# Substitutions in a nanobody directed at a GNAT family N-acetyltransferase

The target is a GNAT family N-acetyltransferase from Carnobacteriaceae.

Target sequence: MITYSMTKEITDEQLRQLYTSVGWCAYTNTFDDLSILLDKAIQVITAWDDNKLVGLIRTIGDGVYVEVIQDLLVLPEYQGNGIGKYLLTRACEGAEDKKQVFLLTESGAENKKALSFYSKQPYFSAFSGISITGFYKTQHILK

Starting nanobody, numbered sequentially along the chain: EVQLVESGGGVVQPGGSLRLSCVASRITDGPRTMAWYRQTPGNQRDWLATIFRRGATNYADSVKGRFTVSRDNAKNTVYLQMNSLRPEDTALYYCRDLLDDYWGQGTLVTVSS

The predicted pose of the binder on its target:
């Protein structure tokens, strides 16, 4: 039985197991302790199979106007069971008082499953239907 | 287990209005985020509008400005106010609990001249 929690008390080991299982190595390569990702989050919602962390959604923002869904992860063997949909819907409920809720993700062919999933949610609009553009700056961060 | 019952459907002339209701029962964990859909024969259900637990709303472009979703959490009820109805709005209308994917049985709306 899958249970859900809003606790931020999650060990580095649990986080690393989840992030590496989905191939998100940028965070695991950058930080010695992944729990720092949770410190500044507006929302953290987790999915559990007993004591096993099987899913997580993390949002960031200013707490008043804008919220960004930054991470949505589900262990591969737990995908297709409604966990991602539950986490996403709960995060959108928690962001109900924000005027702008964003999710940014890769648009390439290798991300087609995620794009299909997000486009099916009955509350999102794609940027192609509105006059929005984005600019990007990437940096190497020295320890 | 959440149970959803739609009502308020009927026959109306073009340009008319109807108000649909969706009553939720057996709720144990507070108000549910709900959506309205409609379906014509041989087609998939089309999303129309979503209302979140505290009243935030989203609309499909096809109904924006004509349909309004609202809720009365004291009655565990969500409403769809449909104005300026057109023959193409003829469909079976459903409400859906988005968290657990429960659906009602639907209420029929017929717009005929």
């Amino acid at each position: 039985m899958i249970t859900y929690s809003m606790t931020k008390e999650i060990t580095d080991e649990q986080l690393r197991q989840l992030y590496t299982s989905v191939g998100w190595c940028a965070y695991t390569n950058t930080f010695d302790d992944l729990s720092i990702l949770l410190d500044k989050a507006i929302q953290v919602i987790t999915a559990w199979d007993d004591n096993k962390l099987v899913g997580l959604i993390r949002t960031i923002g200013d707490g008043v106007y804008v919220e960004v869904i930054q991470d949505l992860l589900v262990l591969p063997e737990y995908q297709g069971n409604g966990i991602g949909k539950y986490l996403l819907t709960r995060a959108c409920e928690g962001a109900e008082d924000k005027k702008q809720v964003f999710l940014l993700t890769e648009s390439g062919a290798e991300n087609k499953k995620a794009l299909s999933f997000y486009s099916k949610q009955p509350y999102f609009s794609a940027f192609s239907g509105i006059s929005i553009t984005g600019f990007y700056k990437t940096q190497h961060i020295l320890k | 287990e959440v149970q959803l019952v739609e009502s308020g459907g009927g026959v109306v002339q073009p340009g008319g209005s109807l108000r649909l209701s969706c009553v939720a029962s057996r709720i144990t964990d507070g108000p549910r985020t709900m959506a309205w859909y409609r379906q014509t024969p041989g087609n998939q259900r089309d999303w129309l509008a979503t209302i979140f637990r505290r009243g935030a709303t989203n609309y499909a472009d096809s109904v924006k400005g004509r349909f309004t979703v609202s809720r009365d959490n004291a009655k565990n009820t969500v409403y769809l106010q449909m104005n300026s109805l057109r023959p193409e709005d003829t469909a079976l209308y459903y409400c859906r609990d988005l968290l657990d994917d429960y659906w009602g049985q639907g209420t029929l709306v017929t717009v005929s001249s």

Every structure and every effect on binding described here is a computational prediction, not an experimental measurement.

## Round 1: T33K, F52H and D101E

The combination of T33K, F52H and D101E is strongly disfavored by the calculation. In the parent sequence, T33 in CDR1 hydrogen-bonds to target E93, F52 in CDR2 lies against target C92, E93, E96 and Y123, and D101 in CDR3 forms a salt bridge with target K85. The variant cannot be placed reliably on the target. A smaller, more polar ring at 52 or a long lysine at 33 could be responsible, but their effects cannot be separated.

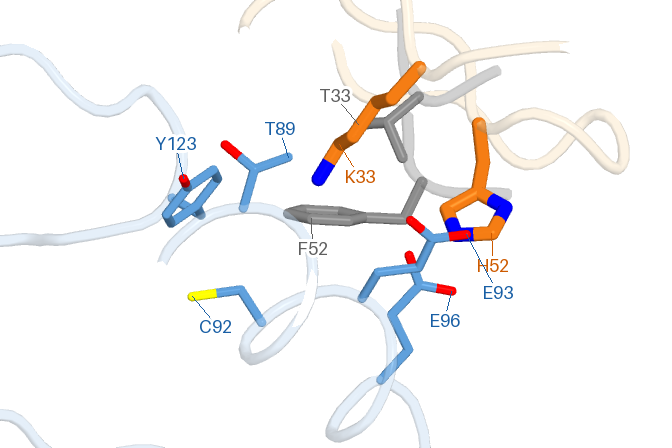
F52H and T33K near target T89, C92, E93, E96 and Y123, with old side chains in gray, new ones in orange and target residues in blue. Only one of the repeated predictions is pictured each time, with dashes for its possible hydrogen bonds; the text follows the consensus of the predictions, so the two can differ.

## Round 2: R96K

R96K, in the binder's CDR3, leaves predicted binding essentially unchanged. Lysine, like arginine, puts a positive charge close to target K85, so any repulsion presumably persists. Elsewhere, binder R54 gains a salt bridge with target E96, while the backbone of binder L98 loses its hydrogen bond to K85. The parent sequence stands.

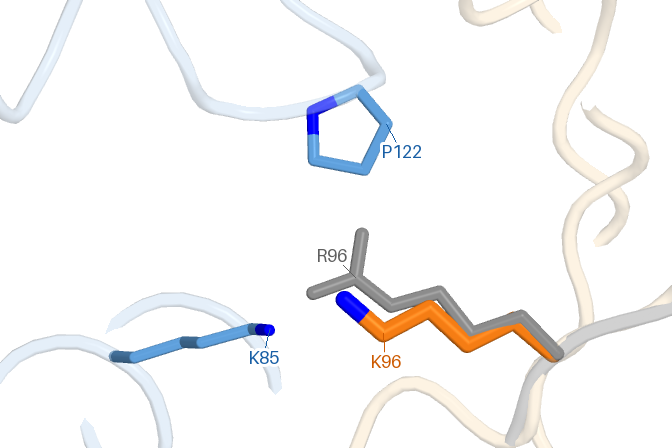
R96K with target K85 and P122.

## Round 3: T50I, R53N and A56F

With T50I, R53N and A56F, all in CDR2, the nanobody is a far poorer predicted binder. The parent's T50 hydrogen-bonds to the backbone of target P122, R53 pairs with target E93, and A56 rests against target E96. Isoleucine lacks the hydroxyl, asparagine lacks the charge, and phenylalanine needs much more room than alanine. No dependable model of the complex emerges to show which matters most.

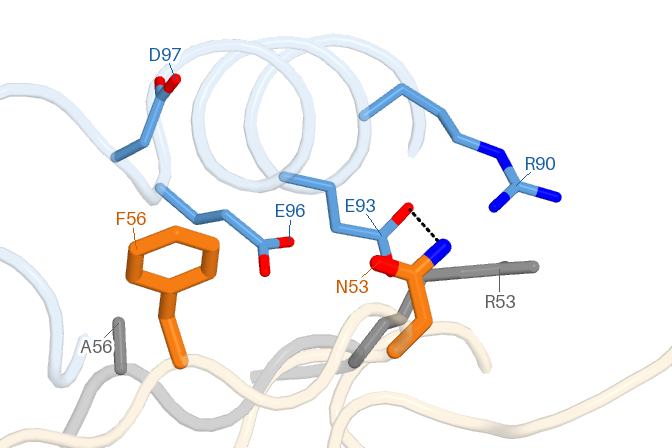
R53N and A56F beside target R90, E93, E96 and D97.

## Round 4: R54G, A56S and R96K

The predicted effect of R54G, A56S and R96K together is positive. G54 gives up the arginine's hydrogen bond to the backbone of target E93 and its close contact with target E96, but retains the main-chain hydrogen bond to E96. S56 keeps the alanine's contacts with E96 and adds a hydrogen bond through its hydroxyl. Binder K96 remains near target K85, and L98 again loses its backbone bond to that residue.

Since R96K alone is neutral, the gain probably arises in CDR2, where the loop now offers the glutamate an extra donor. All three substitutions enter the parent sequence.

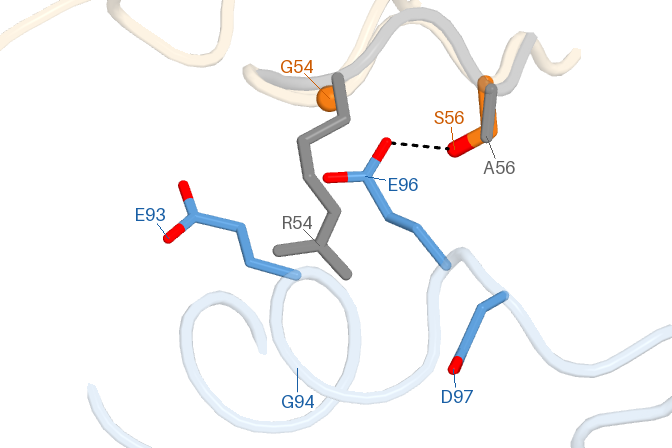
R54G and A56S near target E93, G94, E96 and D97.

## Round 5: D101Q

D101Q is favored by the calculation and is carried forward. The aspartate's salt bridge with target K85 gives way to a neutral glutamine lying against the lysine, and binder T33 picks up a contact with target T89. An exposed ion pair can be worth little once the cost of shedding water is paid, so the longer side chain may simply fit better.

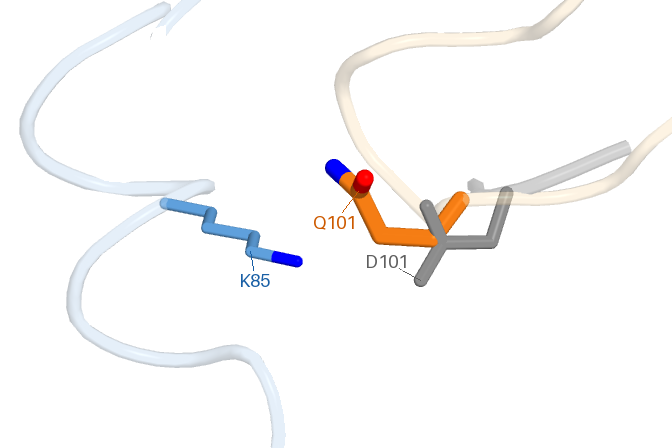
D101Q next to target K85.

## Round 6: D29S, F52R and S56P

D29S, F52R and S56P together have a large negative predicted effect. Serine cannot reproduce the salt bridge that binder D29 makes with target R90, and arginine replaces the phenyl ring beside target C92 and Y123 with a flexible, charged group. Proline has neither a hydroxyl nor a backbone NH to offer target E96. Any of these could explain why the variant's placement is uncertain.

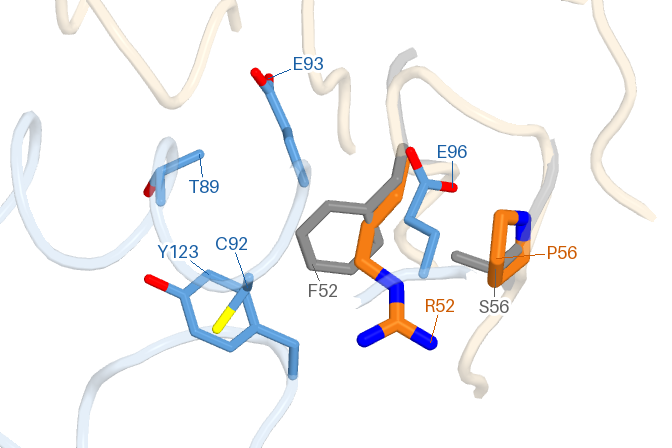
F52R and S56P, laid onto the parent's pose, with target T89, C92, E93, E96 and Y123.

## Round 7: S56G

S56G alone yields a much poorer predicted binder. Glycine preserves the backbone hydrogen bond to target E96 but loses both the hydroxyl's bond and the side-chain contact. Binder R53 also loses its salt bridge with target E93, and N58 its contact with target Y123, although the L98 backbone gains a bond to target T89. The serine appears both to grip E96 and to steady the surrounding loop.

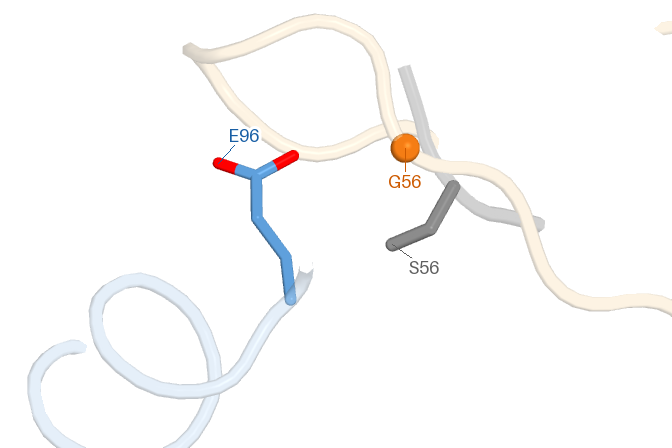
S56G beside target E96.

## Round 8: T33S, G55R and L98S

The calculation heavily disfavors T33S, G55R and L98S as a set, and finds no trustworthy binding arrangement. In the parent, T33 touches target T89 and bonds to E93, the G55 backbone bonds to target E96, and L98 covers target P122 and Y123. Both serines remove nonpolar surface, while arginine may strain a turn suited to glycine. These explanations remain conjectures.

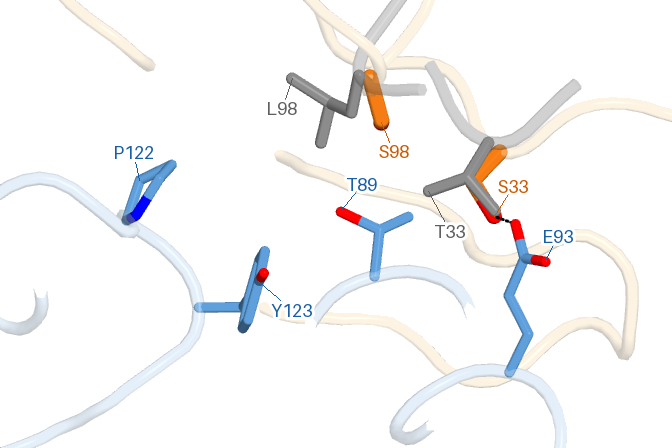
L98S and T33S among target T89, E93, P122 and Y123.

## Round 9: T50I, R53D and N58R

For T50I, R53D and N58R, the predicted effect is sharply negative. Binder R53 sits near target R90 but pairs with E93, so aspartate would trade possible repulsion from the first for repulsion from the second. The variant also removes the hydroxyl that bonds to target P122 and puts a long cation where N58 meets target Y123. Its position on the target is too uncertain to assign new contacts.

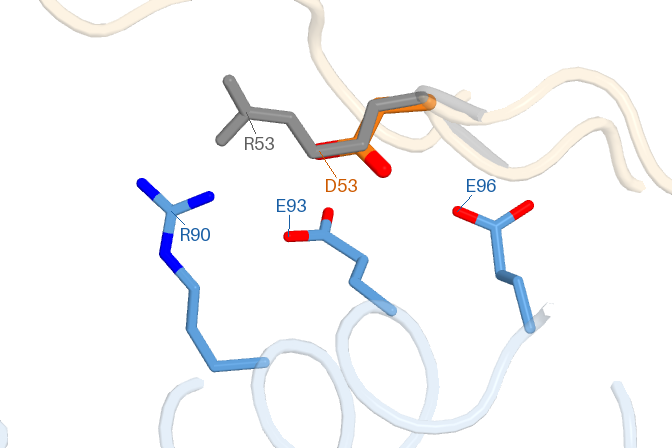
R53D, superimposed on the parent's pose, with target R90, E93 and E96.

## Round 10: D29T, T50I and S56T

A far poorer predicted binder results from D29T, T50I and S56T. T29 has no persistent target contact, so the salt bridge with R90 is gone. I50 touches target P122 and Y123 but cannot hydrogen-bond to the P122 backbone, whereas T56 keeps all of the serine's interactions with target E96. As in round 7, the binder's R53 and N58 lose their respective links to E93 and Y123, and L98 bonds to T89. The contacts point toward positions 29 and 50, without distinguishing between them.

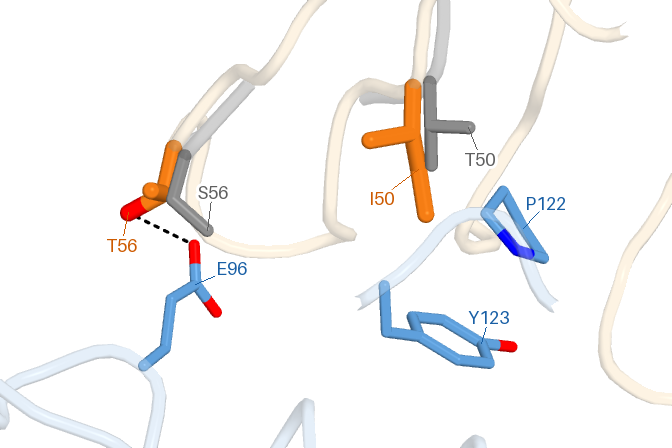
S56T and T50I with target E96, P122 and Y123.

## Round 11: F52Y

F52Y is strongly disfavored by the calculation. Tyrosine adds only a hydroxyl to the ring that lies among target C92, E93, E96 and Y123, yet the complex can no longer be modelled with confidence. The likely inference is a snug site with no room or partner for a polar tip. That would also fit the losses seen with histidine and arginine here, although those came with other substitutions.

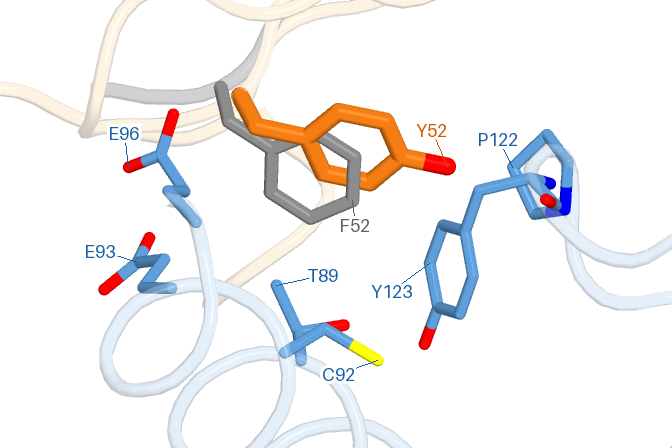
F52Y, overlaid on the parent's pose, amid target T89, C92, E93, E96, P122 and Y123.

## Round 12: N58S

The predicted effect of N58S is about neutral, and the parent keeps its asparagine. Serine still touches target Y123, suggesting that either small polar side chain serves at this CDR2 position. Binder R53 loses its salt bridge with target E93 at no evident cost, so that loss alone is unlikely to explain rounds 7 and 10.

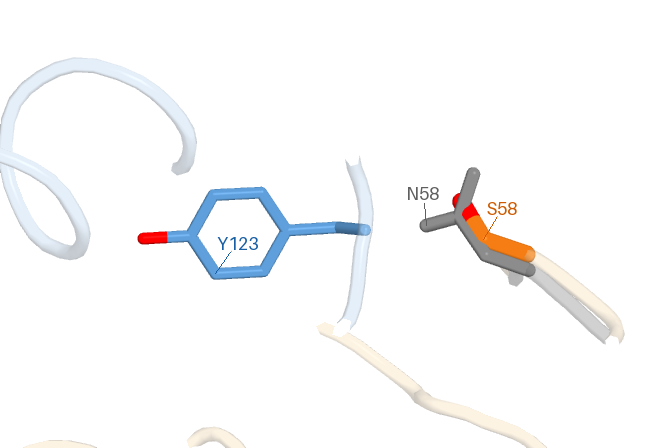
N58S against target Y123.

## Round 13: F52D, R53Q and L98M

F52D, R53Q and L98M make the nanobody a much weaker predicted binder, with no well-defined placement. Aspartate removes the ring at 52 and brings negative charge toward target E93 and E96, just as glutamine removes the neighboring positive charge. Methionine offers target P122 and Y123 a more flexible side chain than leucine. Given round 11, F52D may suffice to explain the result, leaving L98M unresolved.

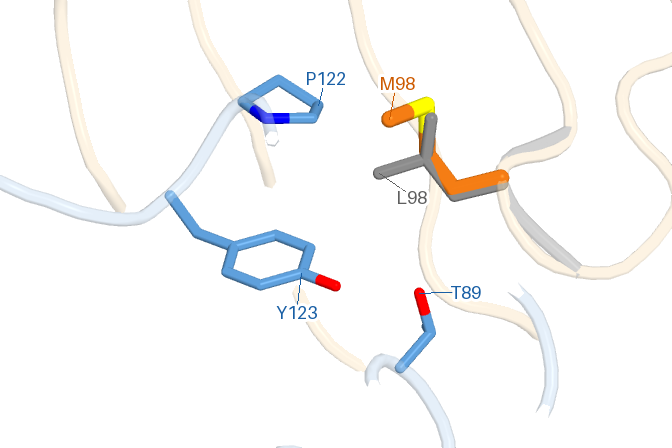
L98M, placed in the parent's pose, near target T89, P122 and Y123.

## Round 14: T50Y

T50Y is disfavored by the calculation. The tyrosine lies against target P122 and Y123 in place of the threonine's hydrogen bond to the P122 backbone. The main chains of binder G54, G55 and S56 all lose their bonds to target E96, while L98 gains one to T89. The bulky ring seems to lever CDR2 away from the glutamate. As with isoleucine, added nonpolar contact comes at the expense of the short hydroxyl's bond.

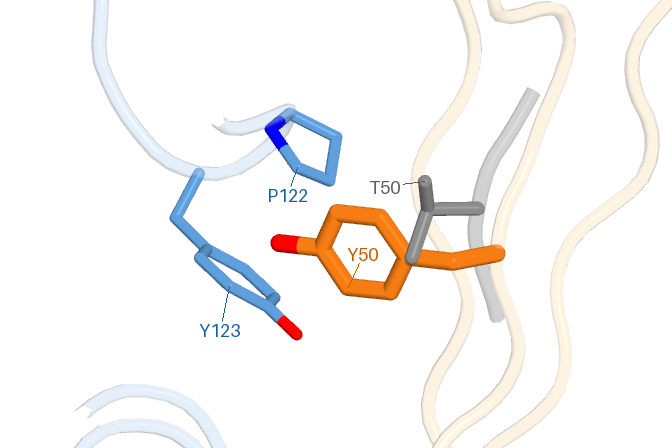
T50Y beside target P122 and Y123.

## Round 15: T33L

On its own, T33L has a large negative predicted effect and leaves the binding geometry unresolved. The parent's threonine both touches target T89 and hydrogen-bonds to target E93. Leucine is larger and cannot donate that bond, so it may crowd the helix while depriving the carboxylate of a partner.

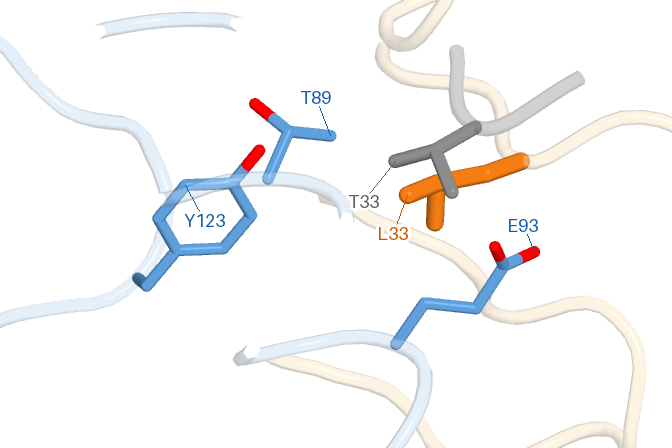
T33L with target T89, E93 and Y123.

## Round 16: M34V, S56T and L99I

The variant carrying M34V, S56T and L99I is a better predicted binder and becomes the parent sequence. Neither methionine nor valine at 34 makes lasting contact with the target. T56 maintains the serine's bonds to target E96, and I99 covers target Y86, T89 and R90 as leucine does. The only new contact is between binder A35 and target P122. Beta-branched side chains may steady the loops, but the contacts do little to explain the gain, and no single substitution can be credited.

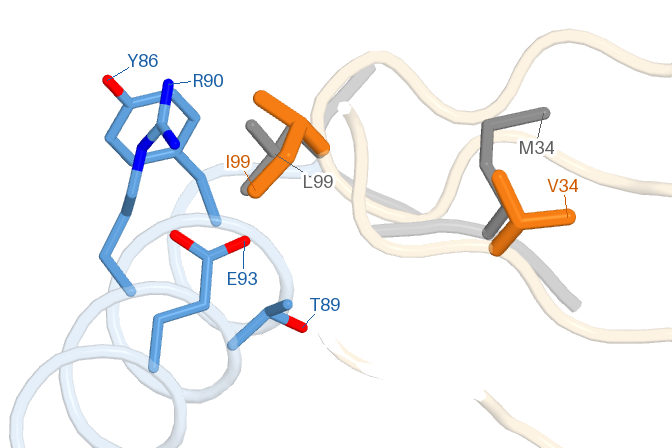
L99I and M34V with target Y86, T89, R90 and E93.

## The resulting design

The round 16 variant is the best overall and a far better predicted binder than the starting nanobody. It carries M34V, R54G, A56T, R96K, L99I and D101Q.

Final sequence: EVQLVESGGGVVQPGGSLRLSCVASRITDGPRTVAWYRQTPGNQRDWLATIFRGGTTNYADSVKGRFTVSRDNAKNTVYLQMNSLRPEDTALYYCKDLIDQYWGQGTLVTVSS

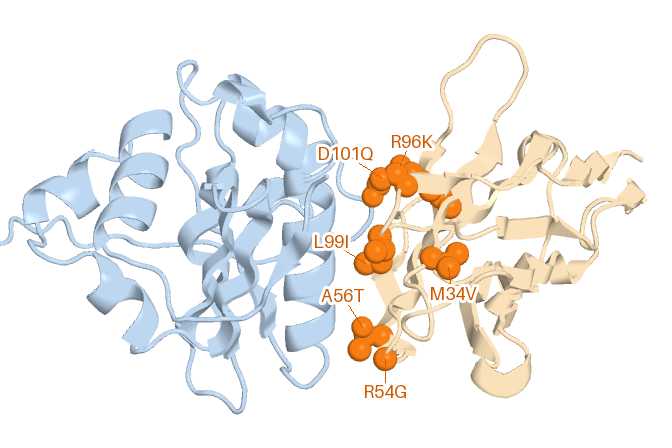
The final complex, with the target in pale blue, the binder in pale orange and side chains that differ from the start as orange spheres.

## What this target wants from a binder

The modelled site spans a helical face from target K85 to E93, together with loop residues E96, P122 and Y123. At its center, the predictions favor phenylalanine at binder position 52, flanked by threonines at 33 and 50 that hydrogen-bond to target E93 and the P122 backbone. They favor a CDR2 turn whose backbone at 54 to 56 bonds to target E96, reinforced by serine or threonine at 56.

Nonpolar contact comes from binder W47 and L98 at target P122, and from leucine or isoleucine at 99 along the helix. Near target K85, glutamine is preferred to aspartate at 101, while arginine and lysine are equivalent at 96. Position 58 accepts asparagine or serine. The best design retains the salt bridges of binder D29 and R53, although neither residue is tested alone.

The predictions argue against polar groups on or in place of the ring at 52, larger hydrophobic residues at 33 or 50, and glycine at 56.